Scientist: The target is a transcriptional repressor from Planctomycetia, possibly just one domain of it: MPEVSISDAEWQVMNVVWDDEPITSQEIIGQLEDRCAWAPATVRTMLHRLVKKQVLAYEADGNRYVYRARAKRKDCIKQASSSFLERVFAGARGQLLAHFISGSKLTSAEITQLRQLLDQQEKKR

The starting antibody Fv, numbered sequentially along each chain, is: VH: QVQLKESGPGILQPSQTLSLTCSFSGFSLSNSGSLESWIRQPSGKGLEWLAHIIDGDITIYNPSLKSRLKISKDTSNNQVFLKITSVDTADTATYYCVQGEFKYWGQGTSVTVSS VL: DIVLTQSPGSLAVSLGQRATISCRASESVTDDGIIALHWYQQKPGQPPKLLIYRASNRASGIPDRFSGSGSRTDFTLTINPVEADDVATYYCQQGWDEPITFGAGTKLEIK

Predicted structure:
Amino acid sequence: MPEVSISDAEWQVMNVVWDDEPITSQEIIGQLEDRCAWAPATVRTMLHRLVKKQVLAYEADGNRYVYRARAKRKDCIKQASSSFLERVFAGARGQLLAHFISGSKLTSAEITQLRQLLDQQEKKR
Amino acid sequence: QVQLKESGPGILQPSQTLSLTCSFSGFSLSNSGSLESWIRQPSGKGLEWLAHIIDGDITIYNPSLKSRLKISKDTSNNQVFLKITSVDTADTATYYCVQGEFKYWGQGTSVTVSS
Amino acid sequence: DIVLTQSPGSLAVSLGQRATISCRASESVTDDGIIALHWYQQKPGQPPKLLIYRASNRASGIPDRFSGSGSRTDFTLTINPVEADDVATYYCQQGWDEPITFGAGTKLEIK
């Protein structure tokens, strides 16, 4: 996947796609209708931009286009997280993690998952 | 509670660049997915959509005017801007700043292009 | 471009009577529950004010005497009963396709 900047608005669109792909533009518009002040024309222009950025793809299904993500959510999160880490924390991963953990109310399941990830990292040393 | 106020030059000559500013209060332009627009209305005539801006980097223009339009946003000063290059008398209108599609409107600023 | 044709261009209505304004789109502005047709009121010297969104929903603070209906290409704004405060120009607007367009307006007067 090429290095691509995804705006906050474009993230809202991509989250709808990743959650429910394959998905039509009409279904995307419907899910966004009450959350965003965007007309159908505006949403379709955002979809066109995301296709042009090679983040989305579409194919015809009868009278309508069906969208799928070309970019995986995980890869986009990794790119955004790495950029944020460099710009805000100067690459200091420990500070970033400490900030999020101290500012969050984690469930027991989340704590268990984090502990397992830390244990795996410790084994790789 | 959302308030929008346009400002502009009032009078221009042909070939100059029109620069318009919209200042917001009661709403933050750094809100995710916020959409701002410019719409104009010649005296006694209908409304013409010019441009949208979302999140400061998604810009959408009326195709008939696209080559002359630039919309931009300064979230730190809570302002949206429109530039129209190479103006002529057909650009004489009241210019409105609008938030959402198209819920909140400014009072408009009158612009006259005269020789 | 989607052209919105309003009729009539102007009308004069007695106080307490019904006013009906039509908007016809050159292409459908609806599909499967998505509706991109809206109505605005504009009084002299003022910006437009949203009246009806998505064909039939009154905006906040709009009295019950304003109502909207229609689908696909044919839409109607009804004012019943007409009051003196309703003297204005009324516009329909579509957000279905770019460029976003408005109707030419219908001027309402009291006779």

Where does it sit?

Colleague: On a largely helical surface, including target Ala9, Gln12, Glu33 and the stretch from Trp38 to Arg49. None of these antibodies has been made or assayed, so every structure and outcome is a prediction.

Scientist: What does heavy G56D do in CDR-H2?

Colleague: Predicted binding is stronger, so this becomes the working design. Neither glycine nor aspartate steadily touches the target, but target Arg49 trades its contact with heavy Ile58 for a hydrogen bond to the heavy Thr59 backbone. The benefit may come indirectly, through loop shape.

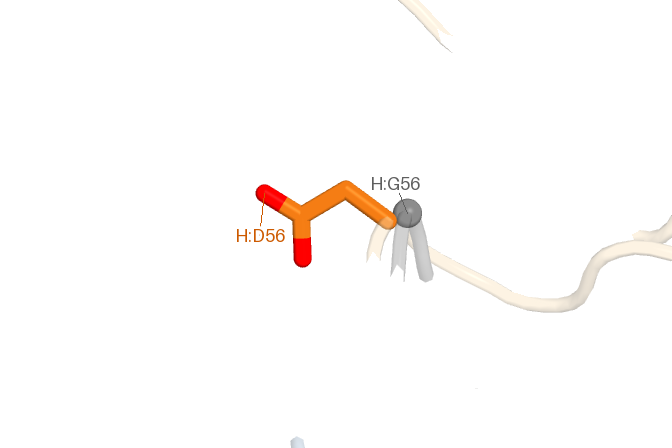
Heavy G56D, with no target residue close enough to draw; close-ups show old side chains gray, new ones orange and target residues blue. Each close-up shows one of several predicted models, with close polar atoms joined by dashes; only those that persist from model to model count as bonds in the text.

Scientist: And next door, heavy D55L?

Colleague: The modelled interaction gets much weaker. Leucine meets target Asp8 and Trp38 but cannot replace the aspartate's hydrogen bond to the target Ala9 backbone. Heavy Glu101 also loses its hold on target Trp38, Ala39 and Thr42.

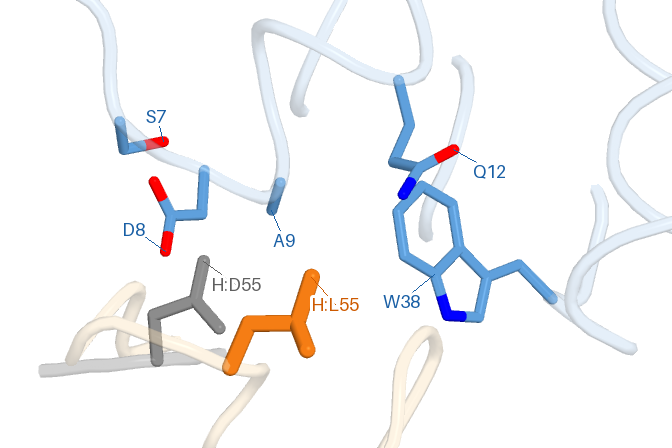
Heavy D55L beside target Asp8, Ala9 and Trp38.

Scientist: What about heavy I54Q?

Colleague: It is strongly disfavored by the calculation. Isoleucine rests against target Trp38, while the mutant has no reliable placement. A polar amide probably suits that greasy spot poorly.

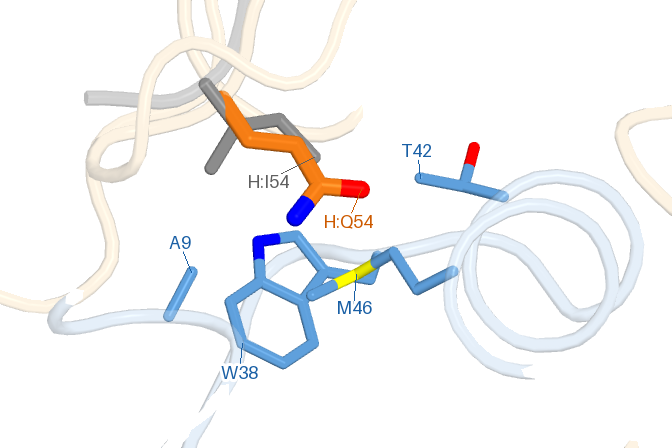
Heavy I54Q, overlaid on the earlier pose, with target Ala9, Trp38, Thr42 and Met46.

Scientist: How does light W96F fare in CDR-L3?

Colleague: It is predicted to bind far more weakly. Tryptophan lies against target Pro40, and its backbone hydrogen-bonds to target Ala41 and Arg44. Phenylalanine could make those bonds too, yet the complex becomes uncertain, so the larger ring may help position the loop.

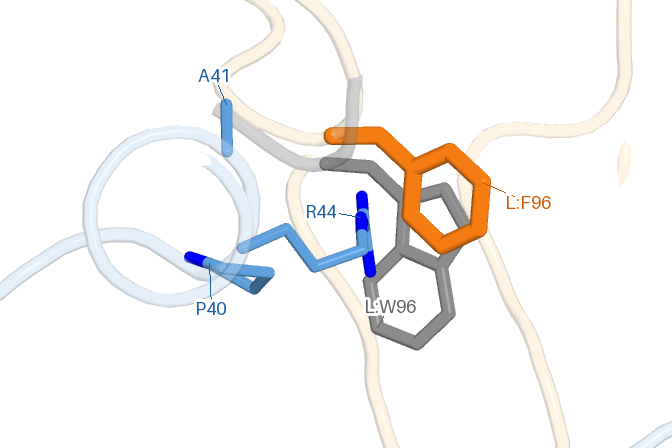
Light W96F with target Pro40, Ala41 and Arg44.

Scientist: Suppose we combine heavy S32A/I54M/E101R.

Colleague: That is computed to be very unfavorable, with no dependable binding mode. Alanine cannot keep the serine's hydrogen bond to target Gln12, methionine alters the contact with target Trp38, and arginine reverses a charge that accepts hydrogen bonds from target Ala39 and Thr42. Their effects cannot be separated.

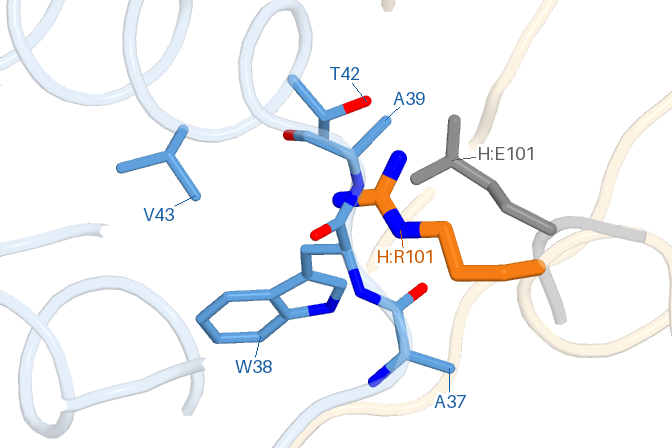
Heavy E101R, overlaid on the earlier pose, near target Trp38, Ala39 and Thr42.

Scientist: What happens with heavy I60V?

Colleague: Predicted binding is weaker. Isoleucine leans on target Thr45, which the shorter valine only grazes. Neighboring contacts rearrange, and heavy Glu101 loses its hydrogen bond to target Thr42. The extra carbon seems to provide useful reach.

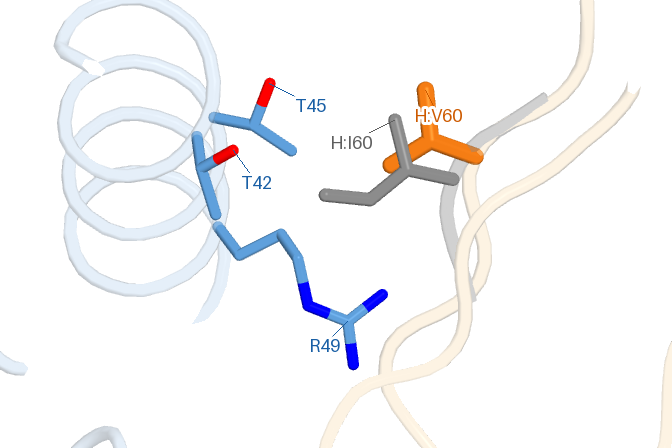
Heavy I60V with target Thr42, Thr45 and Arg49.

Scientist: And light D31Q/I34Y/E98Y?

Colleague: The calculation disfavors it heavily and cannot settle on a pose. In the working design, light Asp31 bonds to target Gln26 and Arg64, light Ile34 fits against target Ile29 and Pro40, and light Glu98 hydrogen-bonds to target Thr45. Lost charge pairing or bulky rings could be responsible.

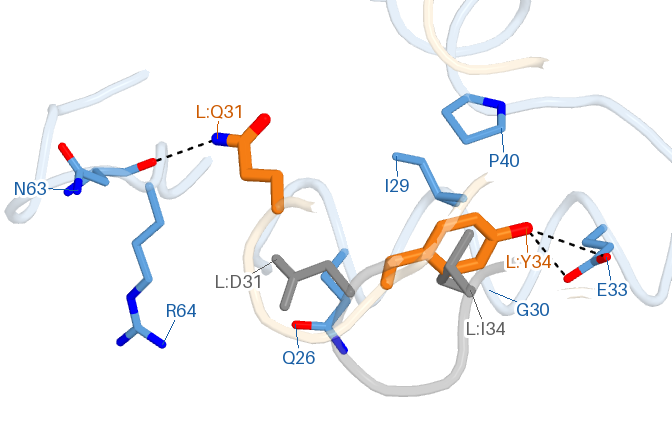
Light I34Y and D31Q near target Gln26, Ile29, Pro40 and Arg64.

Scientist: What about heavy D55L/E101D with light D32S?

Colleague: The modelled interaction gets far weaker, and the placement is unreliable. Heavy D55L is already costly alone. This mutant also shortens the side chain reaching target Ala39 and Thr42 and removes light Asp32's salt bridge to target Arg64, at unknown additional cost.

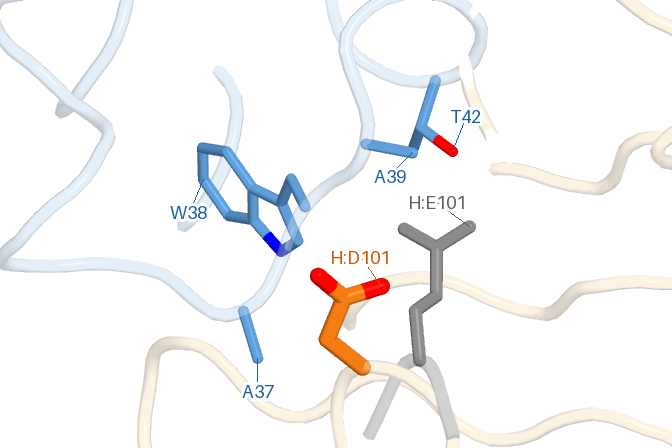
Heavy E101D, overlaid on the earlier pose, with target Trp38, Ala39 and Thr42.

Scientist: How does heavy D55R do?

Colleague: It is predicted to bind much more weakly, without a trustworthy pose. Like leucine, arginine cannot accept the hydrogen bond from the target Ala9 backbone. A small acceptor seems to matter more here than a positive charge near target Asp8.

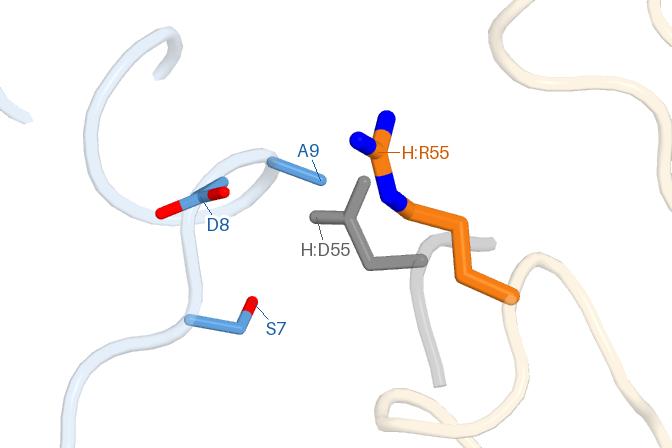
Heavy D55R beside target Ser7, Asp8 and Ala9.

Scientist: And heavy S32R/D57Q/G100L?

Colleague: That is computed to be unfavorable. Arginine touches target Asp8 and Gln12 but drops the serine's hydrogen bond to Gln12. Glutamine and leucine make fuller contact with target Ser7 and Ala37, respectively, while heavy Asp55 ends up near the like charge of target Asp8. The added contact apparently fails to compensate, though no mutation is isolated.

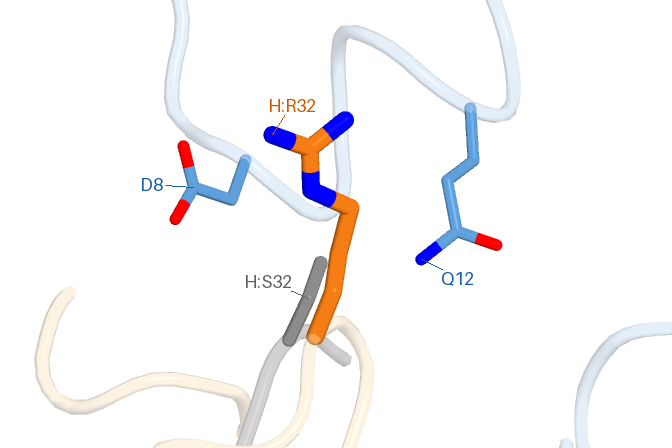
Heavy S32R with target Asp8 and Gln12.

Scientist: What does light D31L do in CDR-L1?

Colleague: Predicted binding is weaker. Leucine still touches target Gln26, but the hydrogen bond to it disappears, as does the salt bridge to target Arg64. Heavy Ile54 also slips off target Trp38. This polar patch seems to prefer an acid.

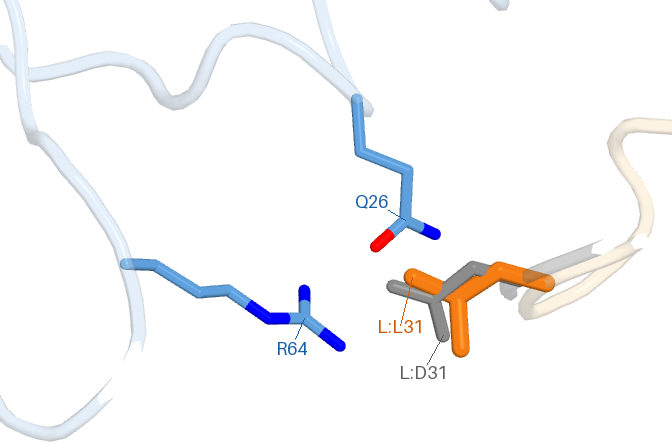
Light D31L with target Gln26 and Arg64.

Scientist: And heavy L35Y in CDR-H1?

Colleague: It is sharply disfavored by the calculation. Leucine nestles against target Trp38, whereas tyrosine yields no credible complex. Its larger, rigid ring may simply not fit.

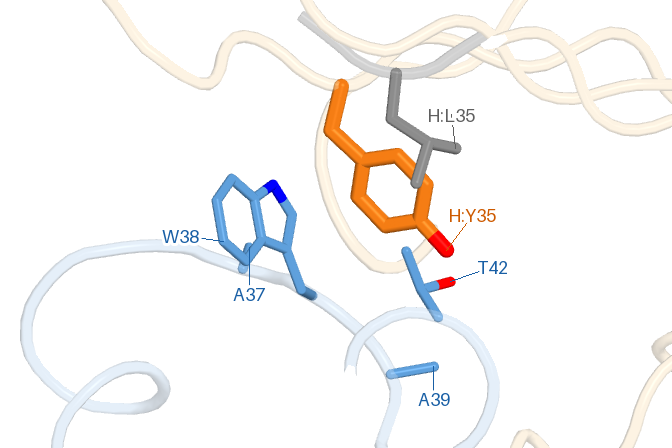
Heavy L35Y near target Trp38, Ala39 and Thr42.

Scientist: What about heavy D57N/G100S with light R54V?

Colleague: The modelled interaction gets much weaker, leaving the pose in doubt. The original heavy residues only brush target Ser7 and Ala37, while light Arg54 in CDR-L2 forms a salt bridge with target Glu33. Losing that pair is a plausible cause, but it is never examined alone.

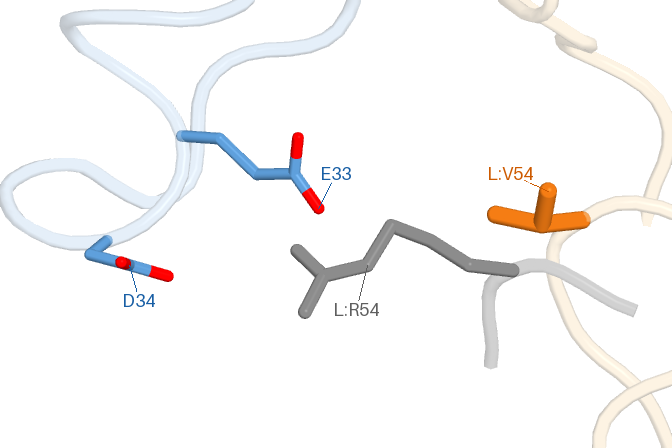
Light R54V with target Glu33 and Asp34.

Scientist: How does light E98M fare?

Colleague: It is predicted to bind more tightly and becomes the working design. Glutamate's hydrogen bond to target Thr45 gives way to methionine lying against target Ala41 and Thr42, and heavy Ile58 regains contact with target Arg49. A flexible, nonpolar chain probably suits these methyl-bearing residues better than a charge does.

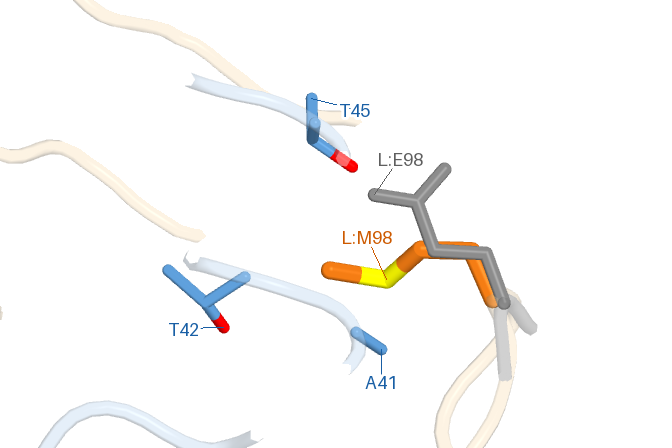
Light E98M with target Ala41, Thr42 and Thr45.

Scientist: And heavy I54L/D57E with light G95V?

Colleague: The calculation favors it, so all three mutations are carried forward. Heavy Ile54 by now contacts target Met46, whereas leucine also reaches target Ala9, Trp38 and Thr42. Glutamate meets target Ser7 more fully, though close to the like charge of target Glu10. Valine keeps the glycine's backbone hydrogen bond to target Ala41 and adds contact with target Ala39. Better nonpolar filling may explain the gain, but the credit belongs to the set.

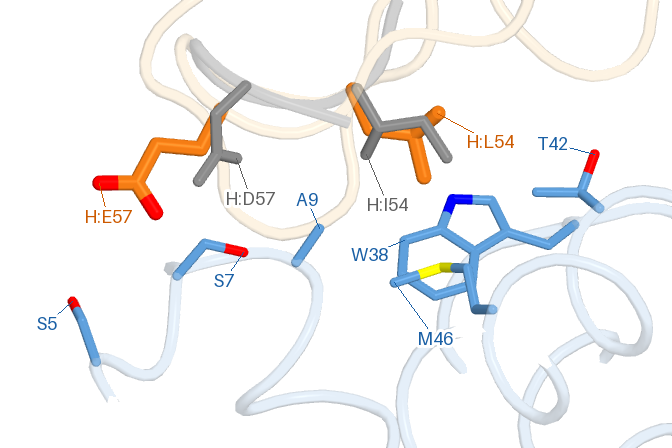
Heavy I54L and D57E near target Ser7, Ala9, Trp38, Thr42 and Met46.

Scientist: What happens with heavy T59S and light V95L/W96P?

Colleague: Predicted binding is far weaker, with no convincing placement. Heavy Thr59 bonds to target Arg49, and light Val95 to target Ala41, through backbone atoms that the replacements retain. Proline, however, removes light Trp96's ring from target Pro40 and Arg44 and has no backbone NH. It is the likeliest cause, although the others may contribute.

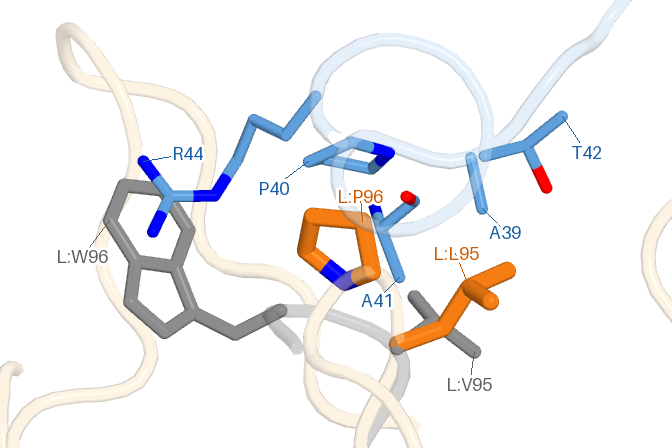
Light W96P and V95L, overlaid on the earlier pose, with target Ala39, Pro40, Ala41 and Arg44.

Scientist: Which design comes out best overall?

Colleague: The one with heavy I54L/G56D/D57E and light G95V/E98M. Its modelled interface is confident, and it is predicted to bind much more tightly than the start: VH: QVQLKESGPGILQPSQTLSLTCSFSGFSLSNSGSLESWIRQPSGKGLEWLAHILDDEITIYNPSLKSRLKISKDTSNNQVFLKITSVDTADTATYYCVQGEFKYWGQGTSVTVSS VL: DIVLTQSPGSLAVSLGQRATISCRASESVTDDGIIALHWYQQKPGQPPKLLIYRASNRASGIPDRFSGSGSRTDFTLTINPVEADDVATYYCQQVWDMPITFGAGTKLEIK

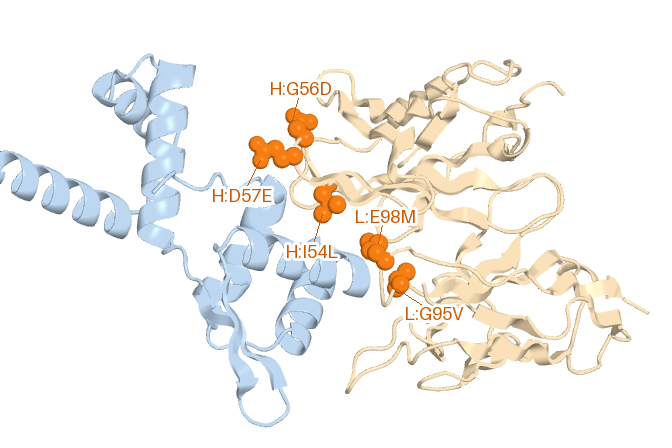
The final complex, with the target pale blue, the binder pale orange and side chains that differ from the start as orange spheres.

Scientist: So what does this target want from a binder?

Colleague: The predictions favor well-fitted nonpolar side chains around target Trp38 through Met46: leucines at heavy 35 and 54, isoleucine at heavy 60, and valine, tryptophan and methionine at light 95, 96 and 98. Support for heavy Leu54 and light Val95 comes only from a combined mutant.

Around that core, they favor polar partners: heavy Asp55 for the target backbone at Ala9, and light Asp31 for target Arg64. The final model also pairs heavy Ser32 with target Gln12, light Asp32 with target Arg64, light Arg54 with target Glu33, and light Asp97 with target Arg44, though none is probed alone. Aspartate is favored at heavy 56 without steady contact of its own.

They argue against replacing heavy Asp55 or light Asp31 with leucine, putting arginine at heavy 55, glutamine at heavy 54 or tyrosine at heavy 35, and shrinking heavy Ile60 or light Trp96.